# Supplementary Note: Residue Replacements in an Antibody Fv Directed at a YcfA Family Protein

The target is a YcfA family protein from the unclassified Parcubacteria group, and the sequence shown may be one domain of it.

Target sequence: MGEYANVKIKKLLNFIKRLVSHNKDLQLVQGGRHNYLVKYPFWSRPFPIPFKQRIVSKFIVKDLKEALVKDNICTEEEFDNEFK

Starting design, heavy chain (HC) and light chain (LC), each numbered sequentially from its first residue: VH: QVQLLESGGKLVKPGGSLRLSCAASGFTEGVLYMIWIRQAPGKGLEWISYIRRDGDRIIYADSLMGRFTISRDNAKNSLYLQMNSLRTEDTAVYYCARFFNVRDPETGNGKLQDHWGQGTLVTVSS VL: DIVMTQSPLSLPVTPGEPASISCRSSQSLLKSDGFRKLEWYLQKPGQSPQLLIYLASNRASGVPDRFSGSGSGTDFTLKISRVEAEDAGVYYCMQTRDDPRTFGGGTKVEIK

Predicted structure:
Amino acid sequence: MGEYANVKIKKLLNFIKRLVSHNKDLQLVQGGRHNYLVKYPFWSRPFPIPFKQRIVSKFIVKDLKEALVKDNICTEEEFDNEFK
Amino acid sequence: QVQLLESGGKLVKPGGSLRLSCAASGFTEGVLYMIWIRQAPGKGLEWISYIRRDGDRIIYADSLMGRFTISRDNAKNSLYLQMNSLRTEDTAVYYCARFFNVRDPETGNGKLQDHWGQGTLVTVSS
Amino acid sequence: DIVMTQSPLSLPVTPGEPASISCRSSQSLLKSDGFRKLEWYLQKPGQSPQLLIYLASNRASGVPDRFSGSGSGTDFTLKISRVEAEDAGVYYCMQTRDDPRTFGGGTKVEIK
């Protein structure tokens, strides 16, 4: 059993939508048939989130956390209160 | 509080080399990228280079023609500009800056903030 | 390279009056991510530059709300709703759409 092993796509997207509602530089858009994209203008490329499965890979969740926390888009506590 | 200090500017002859340093104290989370710019005496601003915090993207102005190299040492919280094959037109005050995403205390959302050094004068003259 | 052209070159302003500075780019600054890649900077006399506006319309942290940025495509405007004495200096636009990044030539704002 590892951290973030059971993160549901719906919960993750709702968290991201809350961040977007308070930060006009952050965007969540559908990128393709099976991906949402998290866009931030200071990233070199959007962050893809696959939504074909109900449970998001723990590696994607950890990578998203790092990207958001590293650039102070959210705190580690805010993220972990949602998904740990 | 972040304070930046440029150093290393001095008089050099054309063709010479010089390394500028930009040291930060009070480093905080949320650093996105850092830049060098310069300003020739009595002239406007000229962008020189850009480096992301992690060093994964480095970009230079075309006018430099490969003569300058930006680098950083995260352990020393420092940014460097190596300048080679210097020309008289490189005479300028050189500024470093760091750009941060800081959270708005009212909303918790990010805004960009900048911190600058005071500049260091490079004079290229025979 | 994207050429940035500012007008006017010099702008004398009476304190309390509005000011408007224009910046035009040789190519659109709207990128495929939906953001307009334009920044505004102020350099007060004897000081380092400071960021005022990023992404065309977002105020940097600590910048008073009398500063606003607008525009689309190739035409951008910085407005100061009521100029104060501390606003004197040279204003620069800079595009961040393409590399290399490029500054405009500057607009000197003088307080009458």

The structures and the binding outcomes below are all computed predictions; none has been measured.

## Trial 1: HC N101Y

The first working design is the starting design itself. HC Asn101, in CDR-H3, hydrogen-bonds to target Tyr40 and to the backbone of target Asp71 and Asn72, and its own backbone also bonds to Asn72. The replacement puts a large aromatic ring in place of a small amide.

N101Y renders the binder less potent at binding the target, by prediction, and the working design stands. The model offers no reliable placement for Tyr101. A plausible reason is that the bulkier side chain cannot reproduce the amide's compact set of hydrogen bonds.

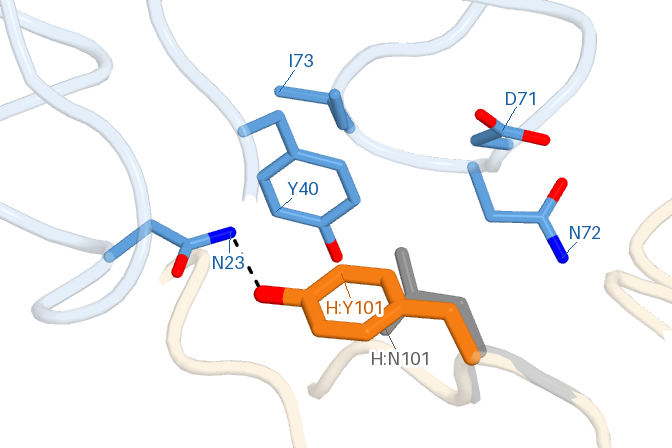
HC N101Y in close-up, with target residues Asn23, Tyr40, Asp71, Asn72 and Ile73; the old side chain is gray, the new one orange and the target blue. The close-ups each come from a single predicted structure, whose polar contacts are dashed; the text follows the consensus of the predictions, so the two can differ.

## Trial 2: HC R103V

HC Arg103, also in CDR-H3, lies against target Asn72, hydrogen-bonds to the backbone of target Ile73 and forms a salt bridge with target Glu78. Valine is shorter, uncharged and nonpolar.

The read on R103V is a probable loss in predicted affinity, so Arg103 stays. Val103 has no dependable modelled position. Valine cannot pair with the negative charge of Glu78, which probably accounts for at least part of the loss.

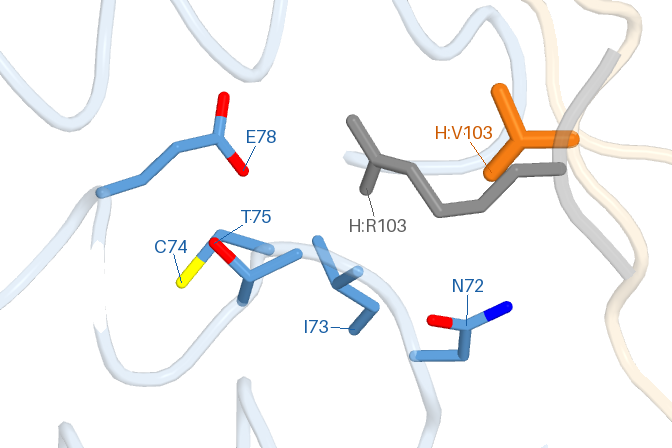
HC R103V in close-up, with target residues Asn72, Ile73, Cys74, Thr75 and Glu78.

## Trial 3: HC R103G

The same arginine, with the same contacts to target Asn72, Ile73 and Glu78, is now replaced by glycine, which removes the side chain altogether.

Tagged R103G, the binder is predicted to bind the target far less readily, and the working design is kept. The pose around Gly103 is uncertain. As with valine, the likely cost is the lost charge opposite Glu78; here nothing remains to lie against Asn72 either.

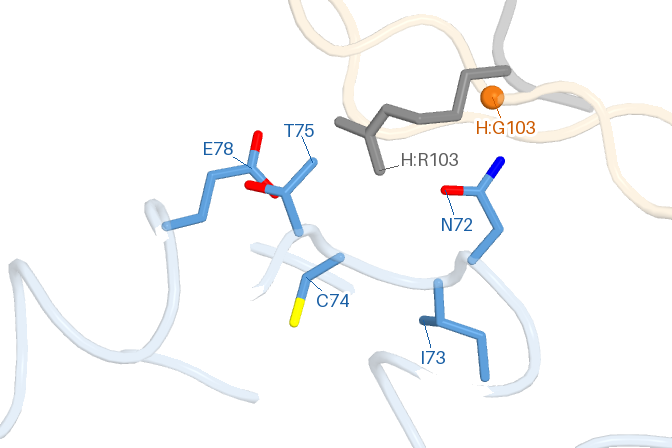
HC R103G laid onto the earlier design's pose, with target residues Asn72, Ile73, Cys74, Thr75 and Glu78.

## Trial 4: HC R53K + LC Y54F

HC Arg53, in CDR-H2, forms a salt bridge with target Asp71, hydrogen-bonds to the backbone of target Lys70 and lies along that lysine despite the like charge. LC Tyr54, a framework residue, hydrogen-bonds to target Asp25 and packs against target Phe42. Lysine keeps the positive charge at 53; phenylalanine keeps the ring at 54 but drops the hydroxyl.

The call for R53K + Y54F is that predicted binding is down, and neither replacement is carried forward. Neither new side chain is placed with confidence. Phe54 cannot make the tyrosine's hydrogen bond, but the trial does not show which replacement does the harm.

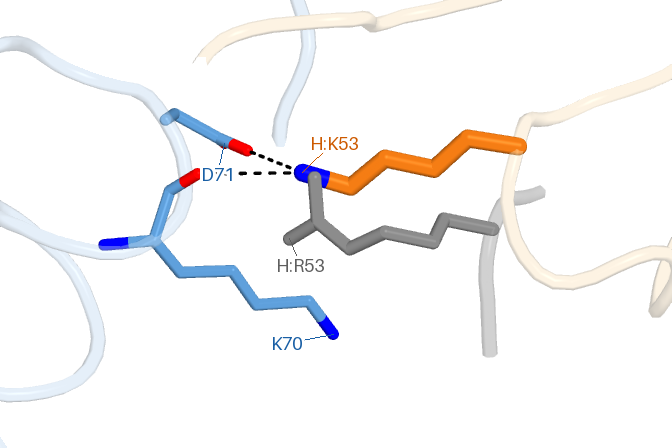
HC R53K in close-up, with target residues Lys70 and Asp71.

## Trial 5: LC D33E + LC Y54Q

LC Asp33, in CDR-L1, only grazes target Gln27, Lys39 and Pro41. LC Tyr54 again starts with its hydrogen bond to target Asp25 and its packing against target Phe42. Glutamate lengthens the acid at 33; glutamine exchanges the ring at 54 for a polar amide.

D33E + Y54Q renders the binder less potent at binding the target in the predictions, and the working design is unchanged. Both new residues lack a trustworthy pose. Losing the aromatic ring beside Phe42 may contribute, but the two effects cannot be separated.

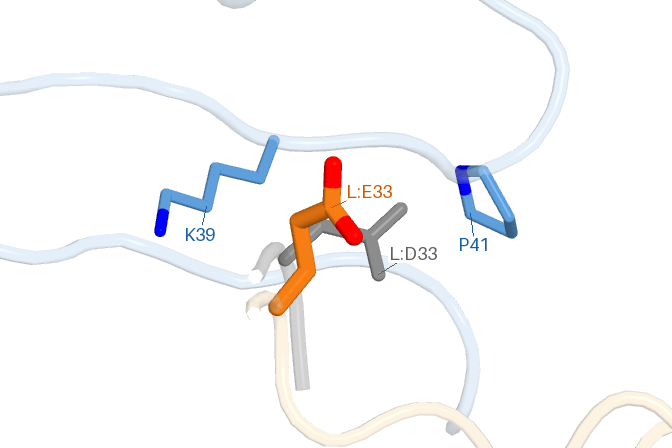
LC D33E in close-up, with target residues Lys39 and Pro41.

## Trial 6: HC N109Q

HC Asn109, in CDR-H3, sits at the edge of target His22 and Asn23 with only marginal contact. Glutamine carries the same amide on a side chain one carbon longer.

The read on N109Q is a probable gain in affinity, and a large one as computed, so Gln109 enters the working design. It now lies against Asn23, hydrogen-bonds to it and hydrogen-bonds to the backbone of target Lys24. Elsewhere, HC Arg52 gains a hydrogen bond to target Ser44. The extra length probably lets the amide reach polar partners that asparagine misses.

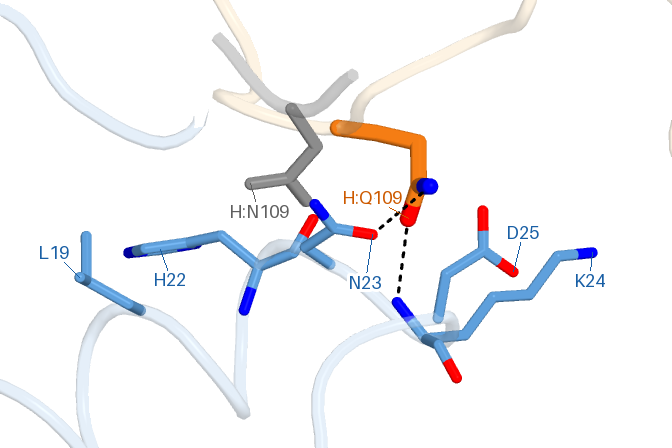
HC N109Q in close-up, with target residues Leu19, His22, Asn23, Lys24 and Asp25.

## Trial 7: LC K37R

With Gln109 in place, attention moves to LC Lys37 in CDR-L1, which makes only slight contact with target Pro41. Arginine retains the positive charge and offers a broader polar group.

Tagged K37R, the binder is predicted to bind the target more readily, and Arg37 joins Gln109 in the working design. It hydrogen-bonds to the backbone of Pro41. Since the charge is the same, the gain plausibly comes from that added hydrogen bond.

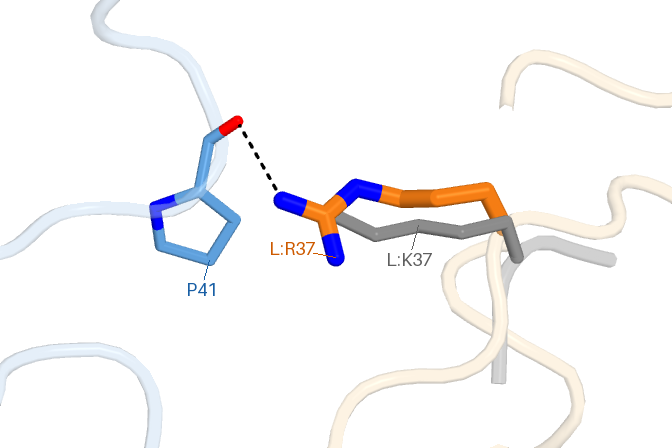
LC K37R in close-up, with target residue Pro41.

## Trial 8: HC L112F

HC Leu112, in CDR-H3, packs against target Phe42. Phenylalanine is also nonpolar, but larger and aromatic.

The call for L112F is that predicted binding is sharply down, and Leu112 is retained. Phe112 is not placed reliably, so the contacts do not explain the result directly. One inference is that the space beside Phe42 suits leucine but not a bulkier ring.

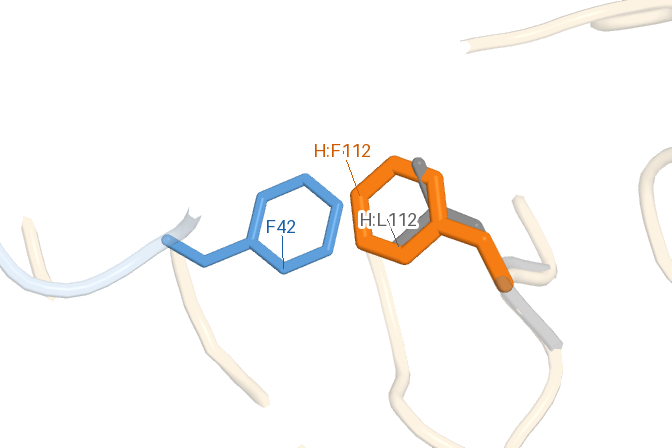
HC L112F laid onto the earlier design's pose, with target residue Phe42.

## Trial 9: HC N101D + LC Y54V

HC Asn101 still bonds to target Tyr40, Asp71 and Asn72 as in the starting design. LC Tyr54 now only packs against target Phe42. Aspartate turns the amide at 101 into a negative charge; valine removes the ring at 54.

N101D + Y54V renders the binder much less potent at binding the target, according to the model, and both replacements are dropped. The binder adopts a different pose, in which Asp101 just grazes target Lys39 and Val54 has no lasting contact. An acid near target Asp71 would be unfavorable, which may help explain the shift, though Y54V could equally be involved.

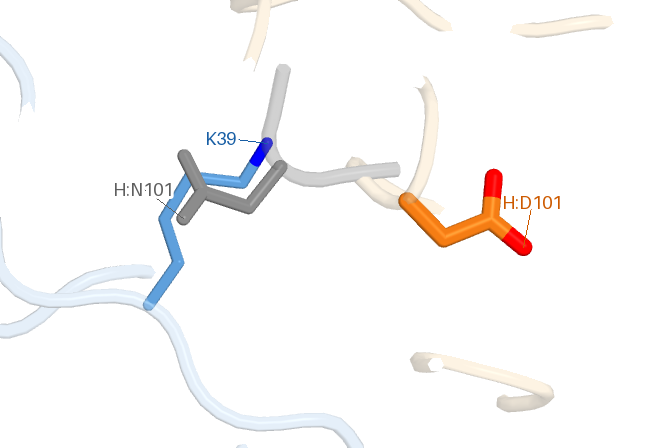
HC N101D, with the old binder laid onto the new pose, and target residue Lys39.

## Trial 10: HC R103S

In the current working design, HC Arg103 lies against target Asn72 and keeps its salt bridge with target Glu78. Serine is small and polar but uncharged.

The read on R103S is a probable loss in affinity, computed as large; Arg103 remains. Ser103 has no settled position. Polarity alone does not seem to be enough here, consistent with a need for positive charge near Glu78.

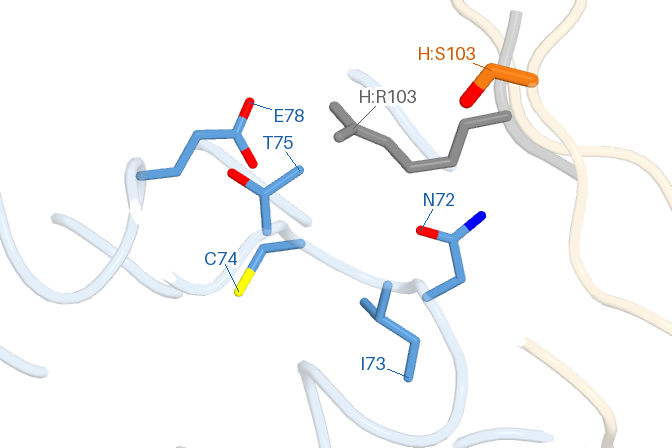
HC R103S laid onto the earlier design's pose, with target residues Asn72, Ile73, Cys74, Thr75 and Glu78.

## Trial 11: HC R103G

Glycine is tested again at HC 103, this time alongside Gln109 and Arg37. The arginine it replaces makes the same contacts with target Asn72 and Glu78 as in the previous trial.

Tagged R103G, the binder is again predicted to bind the target far less readily, and the working design holds. Gly103 is modelled without confidence. The improvements elsewhere evidently do not make up for the missing arginine, whose charge is the likeliest loss.

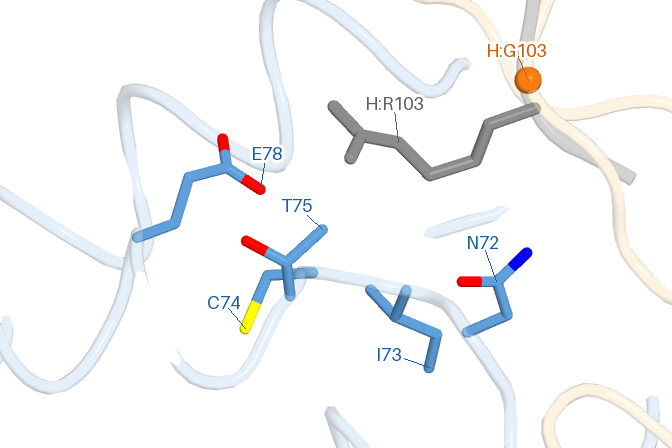
HC R103G in the later working design, with target residues Asn72, Ile73, Cys74, Thr75 and Glu78.

## Trial 12: HC R53P

HC Arg53 retains its salt bridge with target Asp71, its hydrogen bond to the backbone of target Lys70 and its packing along that lysine. Proline is uncharged and has a rigid ring.

The call for R53P is that binding is heavily down in the predictions, and Arg53 is kept. No firm pose emerges for Pro53. The replacement stands alone, so the loss belongs to this position; proline can neither pair with Asp71 nor supply the side-chain hydrogen bond.

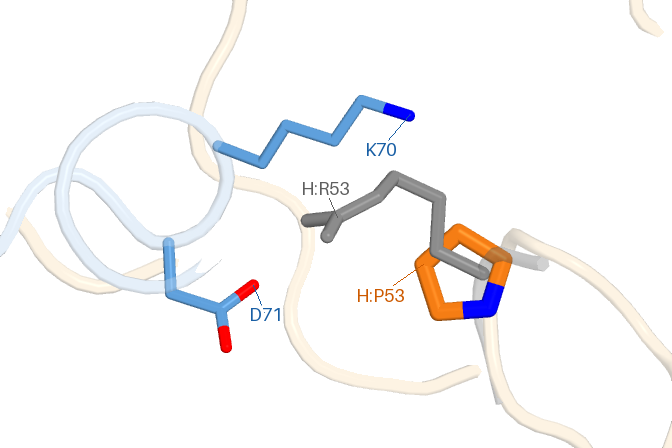
HC R53P laid onto the earlier design's pose, with target residues Lys70 and Asp71.

## Trial 13: HC G30I

HC Gly30, in CDR-H1, comes close to target Lys70, Asp71 and Asn72 but makes only faint contact. Isoleucine adds a branched, nonpolar side chain.

G30I renders the binder much less potent at binding the target, as predicted, and Gly30 stays. Ile30 merely brushes target Val69 and Lys70, while LC Phe35 and LC Asn58 gain packing against target Gln27 and Lys24. These contacts do not account for so large a loss; crowding by the added bulk is only a possibility.

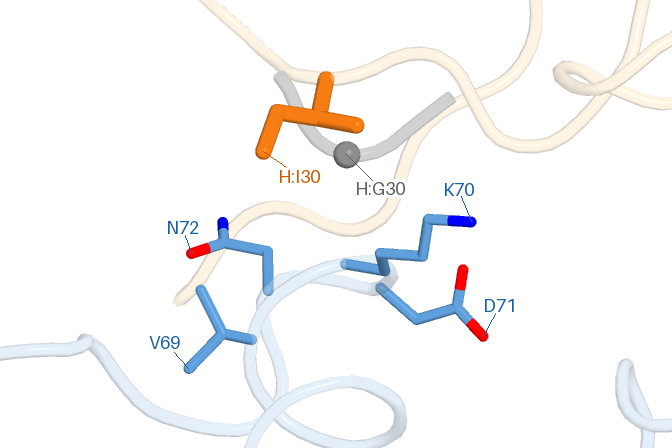
HC G30I in close-up, with target residues Val69, Lys70, Asp71 and Asn72.

## Trial 14: HC G110Q

HC Gly110, in CDR-H3 next to Gln109, makes slight contact with target Asn23 and Asp25. Glutamine brings a long polar side chain.

The read on G110Q is a probable loss in predicted affinity, so glycine is retained. Gln110 does lie against Asn23 and hydrogen-bonds to the backbone of target Asn72. In exchange, HC Asn101 loses its side-chain bond to the Asn72 backbone, and Gln109 loses its bond to the Lys24 backbone. The new contacts probably come at the expense of established ones.

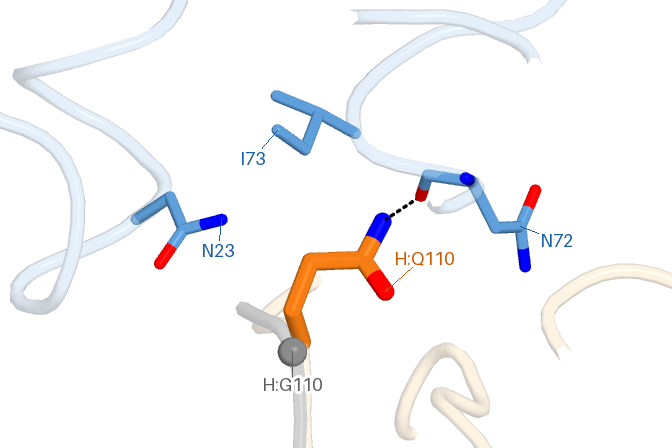
HC G110Q in close-up, with target residues Asn23, Asn72 and Ile73.

## Trial 15: HC R53G + LC F35I

HC Arg53 has its usual contacts with target Lys70 and Asp71. LC Phe35, in CDR-L1, packs against target Asp25 and Pro41. Glycine removes the charged side chain; isoleucine stays nonpolar but gives up the ring.

Tagged R53G + F35I, the binder is predicted to bind the target far less readily, and neither replacement is kept. The pose shifts, and both new residues are left without steady contact. Packing by HC Arg103 and HC Leu112 is lost, as is Gln109's bond to the Lys24 backbone. Losing the charge opposite Asp71 is a likely factor, but the share due to each replacement is unknown.

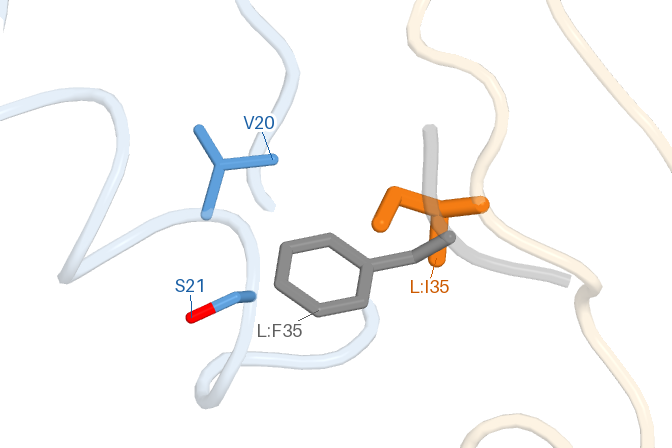
LC F35I, with the old binder laid onto the new pose, and target residues Val20 and Ser21.

## Trial 16: LC F35L

LC Phe35 is now replaced on its own, leaving Arg53 intact. It starts from the same packing against target Asp25 and Pro41, and leucine is nonpolar but not aromatic.

The call for F35L is that predicted binding is far down, and Phe35 remains. Leu35 has no clear modelled placement. Because leucine is also nonpolar, the flat aromatic ring itself may be what matters beside Pro41.

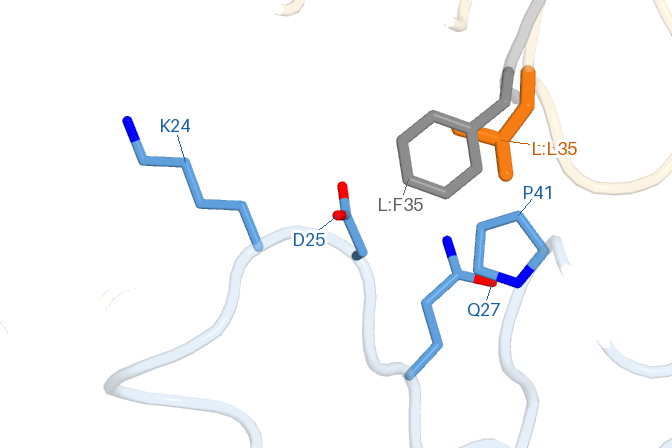
LC F35L laid onto the earlier design's pose, with target residues Lys24, Asp25, Gln27 and Pro41.

## Trial 17: HC Y33S

HC Tyr33, in CDR-H1, packs against target Phe42. Serine keeps a hydroxyl but loses the ring.

Y33S renders the binder less potent at binding the target, the model suggests, and Tyr33 is retained. Ser33 makes no steady contact with the target. The simplest inference is that Phe42 loses an aromatic neighbor that so small a polar residue cannot replace.

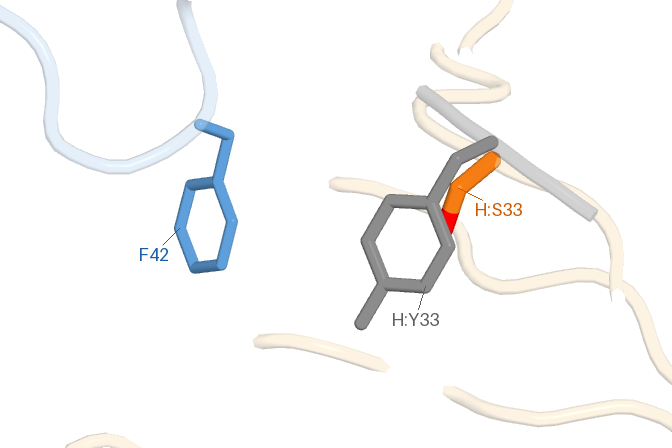
HC Y33S in close-up, with target residue Phe42.

## Trial 18: HC G110T + LC N58R

HC Gly110 again makes only slight contact with target Asn23 and Asp25. LC Asn58, in CDR-L2, hydrogen-bonds to Asp25. Threonine adds a compact hydroxyl-bearing side chain; arginine adds length and positive charge.

The read on G110T + N58R is a probable gain in predicted affinity, and both replacements enter the working design. Thr110 hydrogen-bonds to Asn23, and Gln109 packs against that residue. Arg58 lies along target Lys24 and forms a salt bridge with Asp25. HC Asn101 loses its side-chain bond to the Asn72 backbone. The new charge pairing is a reasonable explanation, but the two replacements are not tested apart.

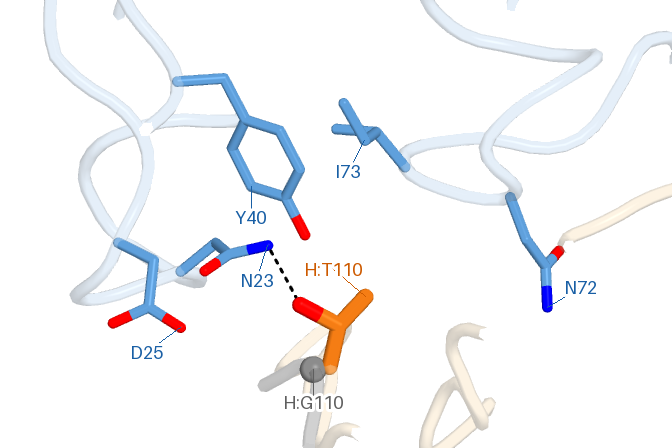
HC G110T in close-up, with target residues Asn23, Asp25, Tyr40, Asn72 and Ile73.

## Final design

The overall best design carries HC N109Q, HC G110T, LC K37R and LC N58R, and is predicted to bind far better than the starting design.

Final design, HC and LC: VH: QVQLLESGGKLVKPGGSLRLSCAASGFTEGVLYMIWIRQAPGKGLEWISYIRRDGDRIIYADSLMGRFTISRDNAKNSLYLQMNSLRTEDTAVYYCARFFNVRDPETGQTKLQDHWGQGTLVTVSS VL: DIVMTQSPLSLPVTPGEPASISCRSSQSLLKSDGFRRLEWYLQKPGQSPQLLIYLASRRASGVPDRFSGSGSGTDFTLKISRVEAEDAGVYYCMQTRDDPRTFGGGTKVEIK

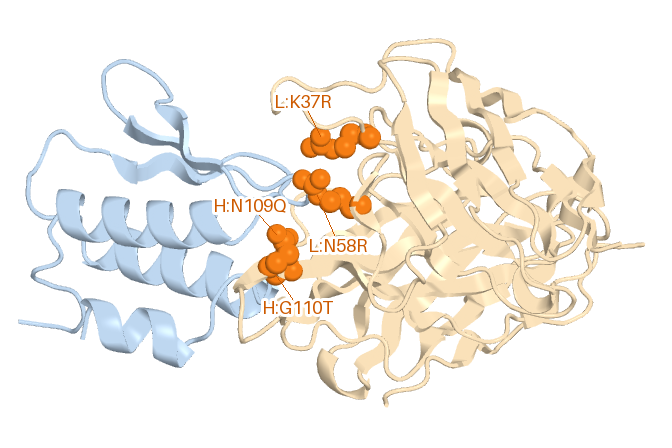
The whole final complex, with the target pale blue, the binder pale orange and the side chains that differ from the start shown as orange spheres.

## What this target wants from a binder

The predictions favor positive charge opposite the target's acids. HC Arg103 faces Glu78, and valine, serine and glycine all fare worse there. HC Arg53 faces Asp71; proline alone is costly, while the lysine and glycine results are clouded by partner replacements. LC Arg58 pairs with Asp25, though its benefit is not isolated from that of HC Thr110.

Around target Phe42 and Pro41, the predictions favor well-fitted nonpolar and aromatic side chains: HC Tyr33, HC Leu112 and LC Phe35. Serine at HC 33, phenylalanine at HC 112 and leucine at LC 35 are best avoided. LC Tyr54 also looks worth keeping, although every replacement there came with another. LC Arg37 adds a hydrogen bond to the Pro41 backbone.

Along target Asn23, Lys24 and Asn72, fitted polar groups are favored. HC Gln109 outperforms asparagine, and HC Asn101 appears better left alone: tyrosine is worse, and aspartate fails in company with another replacement. At HC 110, glutamine is unfavorable, while threonine is accepted in a paired gain. HC Gly30 is best left as glycine, for reasons the contacts do not settle.